Student: The target is the Prop effector from Enterobacteriaceae. What is its site like?

Tutor: It is a mostly helical surface with adjoining loops, where a hydrophobic patch is bordered by charged side chains.

Student: Here is the target sequence: MTKRQRKNRKRINRLVELWPELFNREKPQPLKVEIPDDLIQDIAIRELAFGAGALRAAVASYVQSPRYYRALMAGGARYDLKGQPCGEVTPQEQKEAETRLMVLNDRQKARKPR

And here is the starting binder, a nanobody numbered sequentially rather than by an antibody scheme: EVQLVESGGGLVQPGGSLRLSCAASGFTFSDYTMSWVRQAPGKGLEWIGRISPGGSTKYNPSLESLVTISRDNSKNTLYLQMNSLRAEDTATYYCARNETFGGVLLFFFDYWGQGTTVTVSS

Modelled complex:
């Protein structure tokens, strides 16, 4: 596992620890568009030691993963902090996710030793 | 190529009003949340507010009473209306595109304009 993969795994684990109803490492669901605002508010309310920069990096890692791309491709609802549906993945977002996953897979094939 | 070009800056008297514009090109403007950010001389960046594709706005609470953000998607243009300007509002004002991925609005700005300078002085 690369240094980058270990850092990304640590970031995602932190999100799952703090918000288990929203983040799921194995089966992620599409997130509310403005979910970072809600997370910042919840950090302040719960007085968590989680800076805005670290939160941003964690969410970015989560939403740029192959499993998240697959969740977007499947479509359906977006989910809020409490795990409740709030909006939908658009057809454009589904197509964008498919494109991003294809690019990632092509880069991995080109870089892996045989 | 994404481009953002601010205009409308200049010298204005205290108590005055000013409307800044940002011309957007190279992307589907109507799909993106857009922000205004400013930087006073010798200070850090200060986020002013944002406007969603549908026109929903959110503002920095310290500036909310002084500014209004709007957009005209048919003209690919973002606006900042500023009222009751004070000397401390002297700054370079930037138009910025909010970064999103998979529809999630991240806290980053992936493209910035060059800025337009507003000077509030008698």
């Amino acid at each position: 596992m690369t240094k980058r993969q270990r850092k990304n795994r640590k970031r995602i684990n932190r999100l799952v620890e703090l918000w288990p109803e929203l983040f799921n490492r194995e089966k992620p669901q599409p997130l509310k568009v403005e979910i970072p605002d809600d997370l910042i508010q919840d950090i302040a309310i719960r007085e968590l030691a989680f800076g805005a920069g670290a939160l941003r990096a964690a969410v970015a890692s989560y939403v740029q993963s192959p499993r998240y791309y697959r969740a977007l491709m499947a479509g359906g609802a977006r989910y809020d902090l409490k795990g409740q549906p709030c909006g939908e993945v658009t057809p454009q977002e589904q197509k964008e996710a498919e494109t991003r996953l294809m690019v990632l897979n092509d880069r991995q094939k080109a870089r892996k030793p045989r | 190529e994404v481009q953002l070009v601010e205009s409308g800056g200049g010298l204005v008297q205290p108590g005055g009003s000013l409307r800044l514009s940002c011309a957007a090109s190279g992307f589907t403007f109507s799909d993106y949340t857009m922000s205004w950010v400013r930087q006073a001389p010798g200070k850090g960046l200060e986020w002013i507010g944002r406007i969603s594709p549908g026109g929903s706005t959110k503002y920095n609470p310290s500036l909310e009473s002084l500014v209004t953000i709007s957009r005209d998607n048919s003209k690919n243009t973002l606006y900042l209306q500023m009222n009751s300007l004070r000397a401390e509002d002297t700054a370079t004002y930037y138009c910025a595109r909010n970064e999103t991925f998979g529809g999630v609005l991240l806290f980053f700005f992936d493209y910035w304009g060059q800025g337009t300078t507003v000077t509030v002085s008698s």

How do they meet?

Tutor: All structures and outcomes here come from computation, with nothing measured experimentally. The binder's CDR3 loop covers target Val33, Pro36, Val59, Ala60 and Val63, while its CDR2 residues Arg50 and Lys58 form salt bridges with target Asp37.

Student: The first round is F101V+L105Y. Binder Phe101 rests against target Val63, Gln64, Tyr69 and Arg100, and binder Leu105 lies on target Val33, sharing a backbone hydrogen bond. What happens?

Tutor: The pair is computed to be unfavorable, so the start remains the incumbent. No reliable binding arrangement emerges, and either replacement could be responsible.

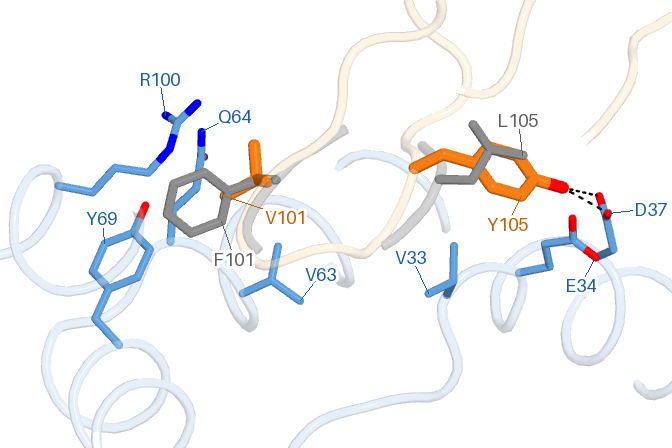
F101V+L105Y is shown near target Val33, Val63 and Tyr69, with old side chains gray, new ones orange and target residues blue. Only one of the repeated predictions is pictured each time, with dashes for its possible hydrogen bonds; the text counts only contacts that most of the models share.

Student: What about E99A+G102S? Binder Glu99 has no steady contact, and binder Gly102 hydrogen-bonds through its backbone to target Arg78.

Tutor: This is computed to be favorable and becomes the incumbent. Ser102 keeps that bond, adds one to the target's Val63 backbone, and nestles against Val63 and Tyr68. Binder Leu106 gains target Pro36, while binder Phe101 and Phe107 lose some packing. Ala99 finds no partner, so serine may explain the gain, though neither replacement is isolated.

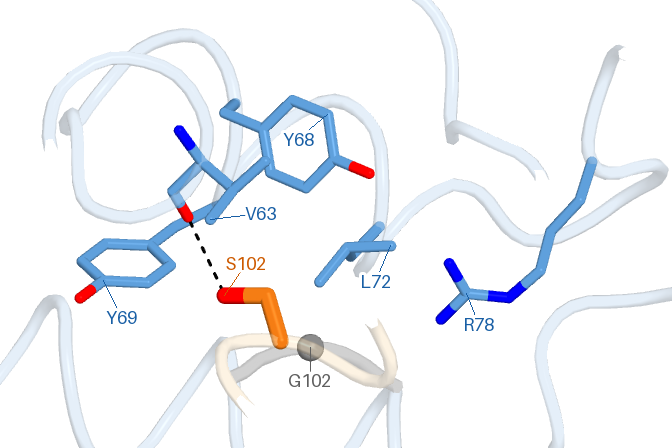
G102S is shown with target Val63, Tyr68 and Arg78.

Student: S102W+L106Y replaces that hydrogen-bonded serine and binder Leu106, which covers target Pro36, Val59 and Ala60. How does it fare?

Tutor: It is computed to be strongly unfavorable, with no dependable placement. Tryptophan may be too bulky for the serine's niche.

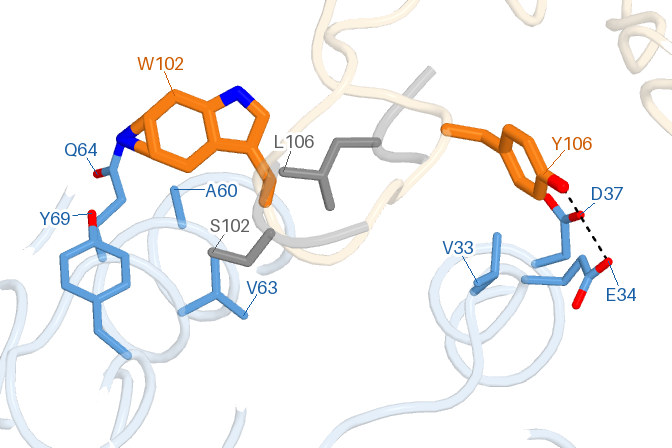
S102W+L106Y appears beside target Ala60, Val63 and Gln64.

Student: And S102V alone, at the serine touching target Val63, Tyr68 and Arg78?

Tutor: Valine is computed to be highly unfavorable. It retains the Arg78 bond but shifts onto target Leu72, Glu96 and Ala97. Binder Phe101 gains packing, while binder Leu106 leaves its patch. A branched side chain lacking the hydroxyl probably displaces the loop.

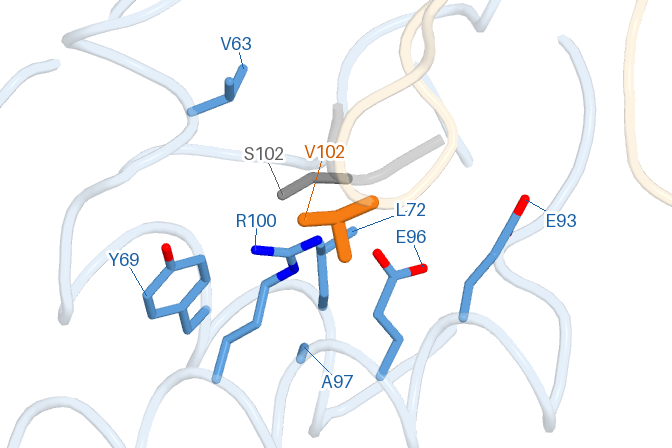
S102V is drawn among target Val63, Leu72, Glu96 and Ala97.

Student: In F101M+L106E, binder Phe101 starts out grazing target Val63 and Gln64, with binder Leu106 on the hydrophobic patch. The result?

Tutor: Together they are computed to be very unfavorable, leaving the complex uncertain. Burying a charge against nonpolar residues is a plausible cost.

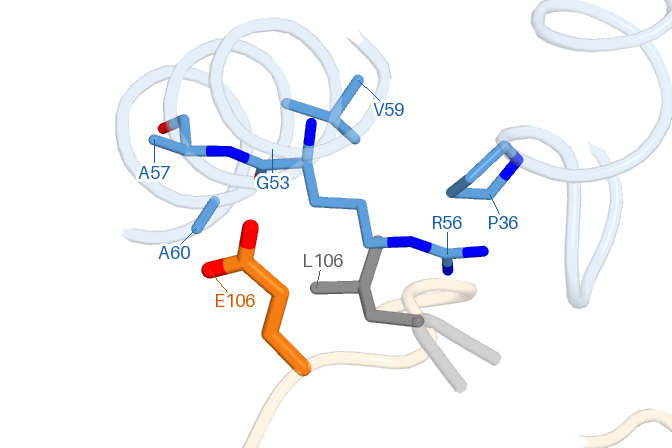
L106E is shown near target Pro36, Val59 and Ala60.

Student: What of G103Y+L106Y? Binder Gly103 only brushes target Val33, Arg78 and Glu93, and the leucine covers the same patch.

Tutor: This round is computed to be strongly unfavorable, and no trustworthy pose results. The loop may need glycine's flexibility, or lack room for the rings.

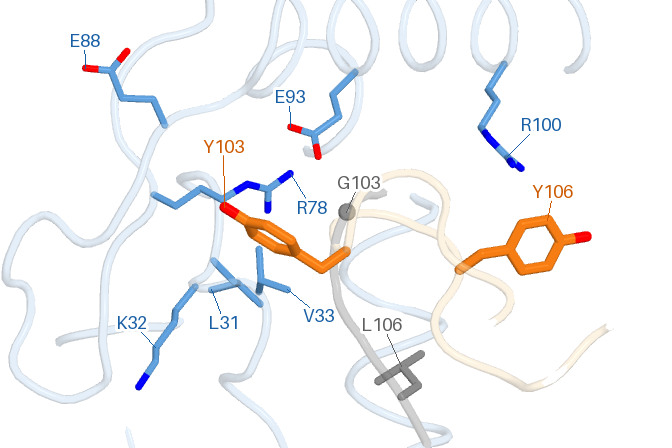
G103Y+L106Y is laid onto the earlier pose near target Val33, Arg78 and Glu93.

Student: F101S+V104L changes the lightly touching binder Phe101 and binder Val104, which sits on target Pro36. What follows?

Tutor: The effect is computed to be highly unfavorable. Without a credible pose, contacts cannot say why.

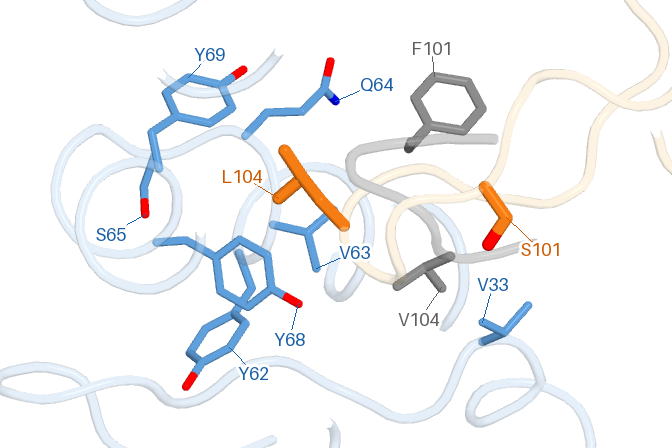
F101S+V104L is overlaid on the earlier pose beside target Val33, Val63 and Gln64.

Student: And F101W+L106V, where the binder skims target Val63 and Gln64 and covers Pro36, Val59 and Ala60?

Tutor: That combination is computed to be very unfavorable, with no settled arrangement. Tryptophan might crowd its neighbors, or valine might fall short of the patch.

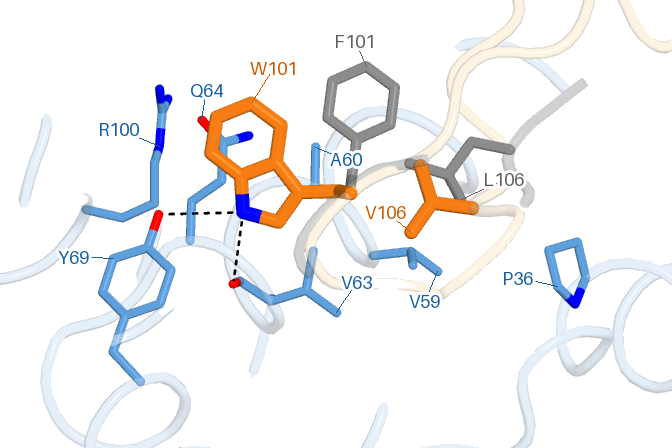
F101W+L106V appears with target Pro36, Val59, Val63 and Gln64.

Student: V104G removes the binder side chain resting on target Pro36. Does that matter?

Tutor: Its removal is computed to be strongly unfavorable, and the pose becomes uncertain. Valine probably supplies both hydrophobic contact and loop stiffness.

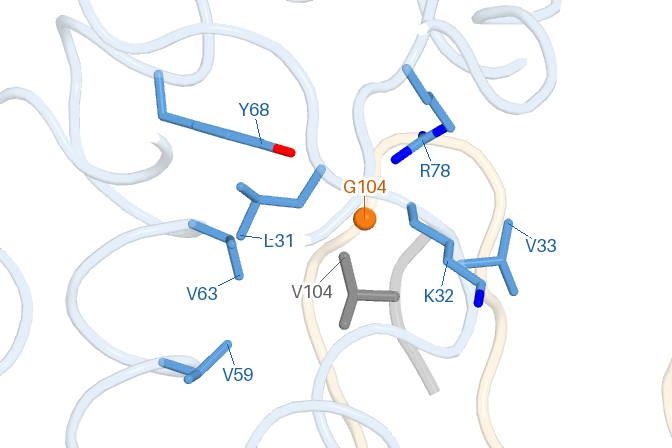
V104G is placed on the earlier pose near target Leu31, Val33 and Val63.

Student: What about R50Y+G103W? Binder Arg50 pairs with target Asp37, while binder Gly103 makes only glancing contact.

Tutor: These are computed to be highly unfavorable, yielding no reliable complex. A lost salt bridge, a crowded loop or both could account for it.

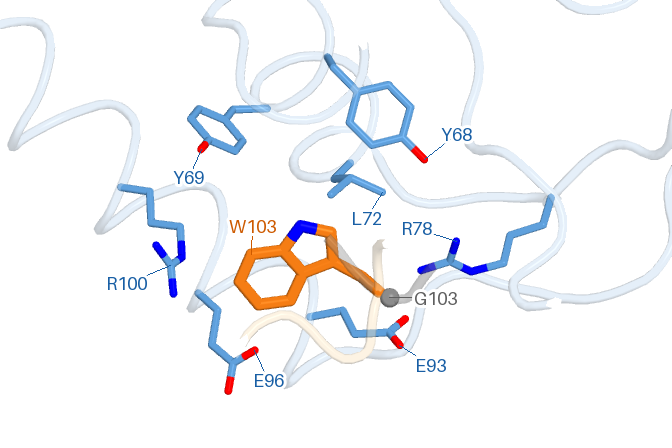
G103W is drawn with target Tyr68, Arg78 and Glu93.

Student: And F101G alone, where the binder's ring just grazes target Val63 and Gln64?

Tutor: Glycine there is computed to be very unfavorable, with no clear placement. Such faint contacts do not explain it; perhaps a side chain here helps shape the loop.

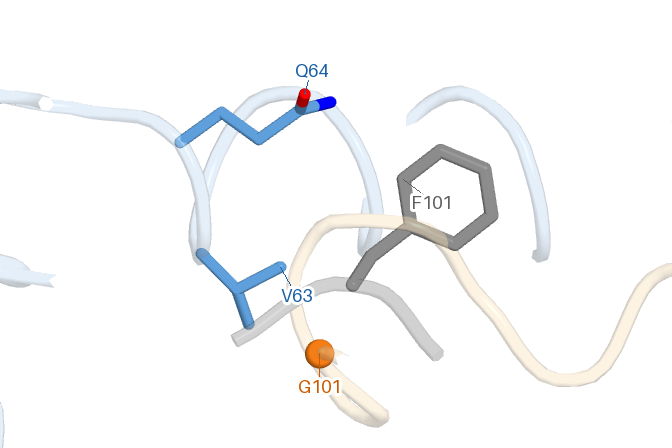
F101G is overlaid on the earlier pose beside target Val63 and Gln64.

Student: F101I+L106F replaces that same ring and the leucine on target Pro36, Val59 and Ala60. How does it compare?

Tutor: The pair is computed to be favorable and joins the incumbent. Ile101 packs against target Val63 and Gln64, Phe106 spans target Arg56, Val59 and Ala60, and binder Phe108 regains contact with Arg56. These hydrophobic shapes seem to fit better, though their contributions cannot be separated.

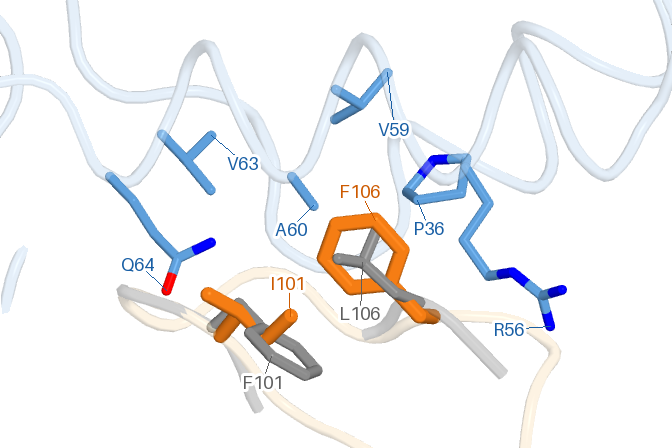
F101I+L106F is shown against target Arg56, Val59, Ala60, Val63 and Gln64.

Student: What does G103W+L105Y do? Binder Gly103 hardly meets the target, and binder Leu105 packs and pairs backbones with target Val33.

Tutor: It is computed to be strongly unfavorable, with no convincing pose. The added bulk may disrupt that backbone pairing.

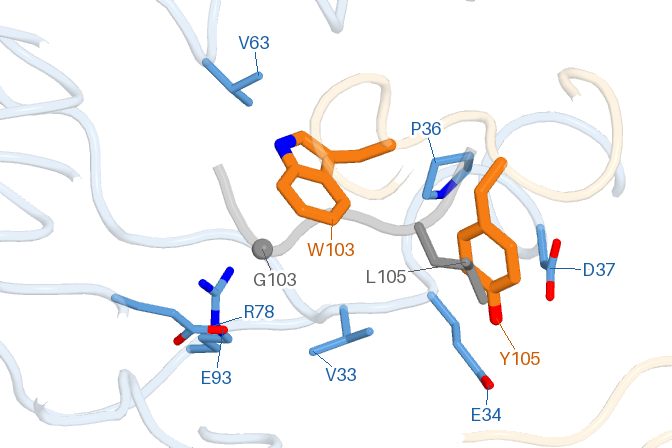
G103W+L105Y is laid onto the earlier pose near target Val33, Arg78 and Glu93.

Student: And R50H+S102E? Binder Arg50 now bridges target Glu34 and Asp37, while binder Ser102 bonds to target Val63 and Arg78.

Tutor: This variant is computed to be highly unfavorable, and its placement is unresolved. Histidine is shorter than arginine and mostly neutral, and glutamate probably overfills the serine's niche.

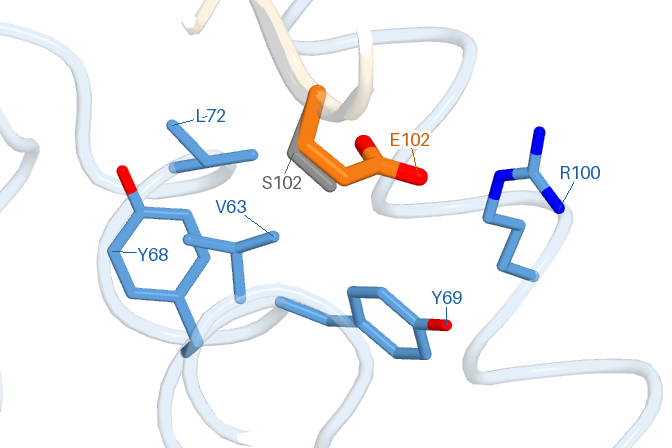
S102E appears among target Val63, Tyr68 and Leu72.

Student: F108M replaces the binder ring lying against target Arg56. What changes?

Tutor: The replacement is computed to be about neutral, so the incumbent stays. Methionine also lies against Arg56, suggesting that this contact needs no aromatic ring.

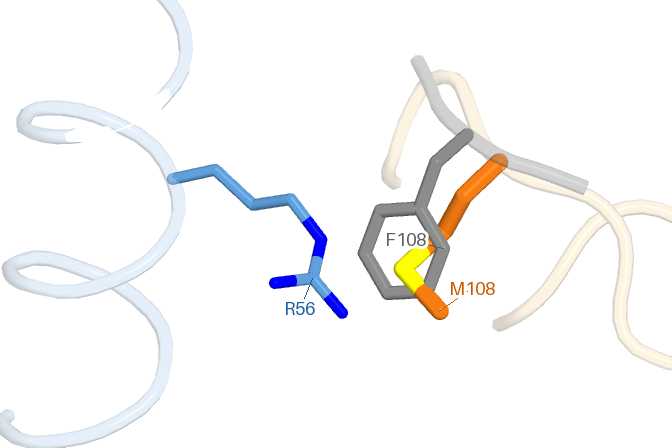
F108M is shown beside target Arg56.

Student: How about R50H+F106Y, at the binder's salt-bridging arginine and its ring on target Arg56, Val59 and Ala60?

Tutor: The outcome is computed to be very unfavorable, without a dependable pose. A hydroxyl may suit the patch poorly, but tyrosine never appears here alone, and losing the arginine could suffice.

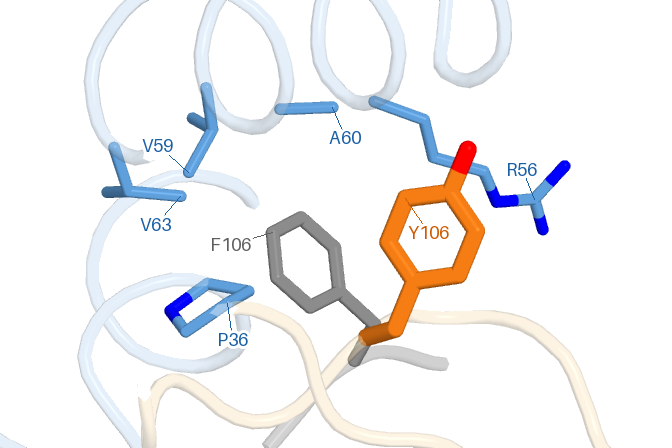
F106Y is drawn with target Pro36, Arg56, Val59 and Ala60.

Student: A99E restores the starting glutamate where binder Ala99 has no steady contact. What is the effect?

Tutor: It is computed to be favorable and is carried forward. Glu99 forms a salt bridge with target Arg56, and binder Phe108 adds target Ala52. The starting glutamate lacks that bridge, so the intervening replacements probably help position it.

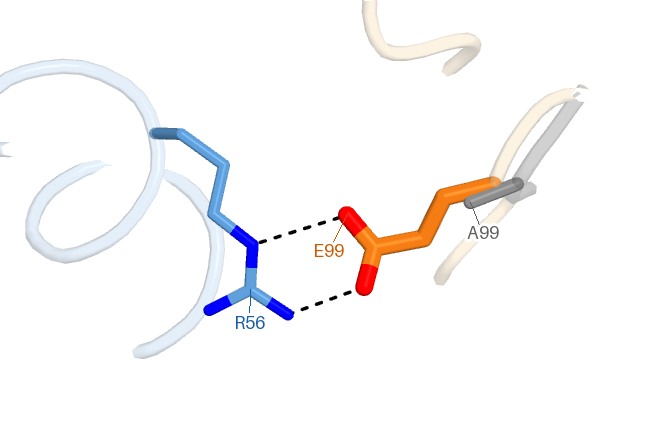
A99E is shown with target Arg56.

Student: And F107K+F108Y? Binder Phe107 skims target Asp37 and Ile40, and binder Phe108 rests on target Ala52 and Arg56.

Tutor: This round is computed to be roughly neutral, leaving the incumbent in place. Lys107 finds no steady partner, and Tyr108 keeps only Arg56. Both positions appear fairly tolerant.

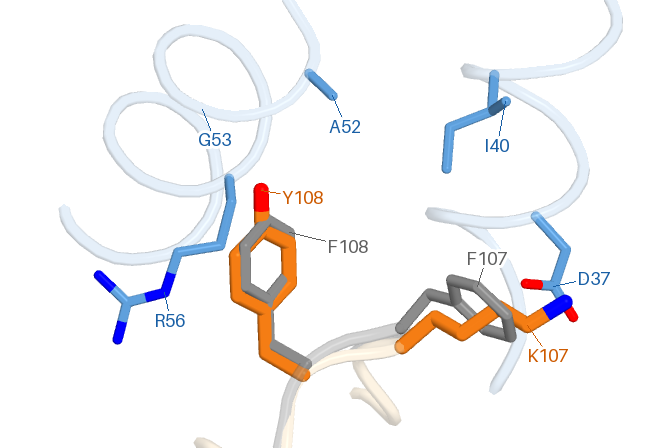
F107K+F108Y appears near target Asp37, Ile40, Ala52 and Arg56.

Student: Which design is best overall?

Tutor: The one carrying F101I+G102S+L106F, which is computed to be far more favorable than the start and has a confidently predicted interface. Its sequence is: EVQLVESGGGLVQPGGSLRLSCAASGFTFSDYTMSWVRQAPGKGLEWIGRISPGGSTKYNPSLESLVTISRDNSKNTLYLQMNSLRAEDTATYYCARNETISGVLFFFFDYWGQGTTVTVSS

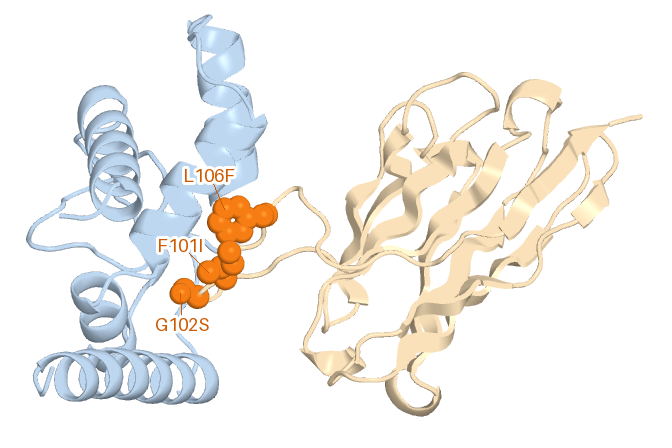
The whole final complex shows the target in pale blue and the binder in pale orange, with side chains differing from the start as orange spheres.

Student: So what does this target want from a binder?

Tutor: The predictions favor a closely fitted hydrophobic CDR3, with Ile101 on target Val63 and Gln64, Val104 on target Pro36, Leu105 pairing backbones with target Val33, and Phe106 across target Pro36, Arg56, Val59 and Ala60. Within that loop, they favor small, polar Ser102, hydrogen-bonded to target Val63 and Arg78.

Around it, they favor complementary charges: binder Arg50 and Lys58 against target Asp37, and binder Glu99 against target Arg56. Binder position 108 accepts phenylalanine, methionine or tyrosine alongside Arg56.

In the binder, they argue directly against glycine at 101 or 104 and valine at 102. Less certainly, because the evidence comes from paired replacements, they discourage bulky residues at 102 or 103, tyrosine at 105, charged or hydroxyl-bearing side chains at 106, and giving up Arg50.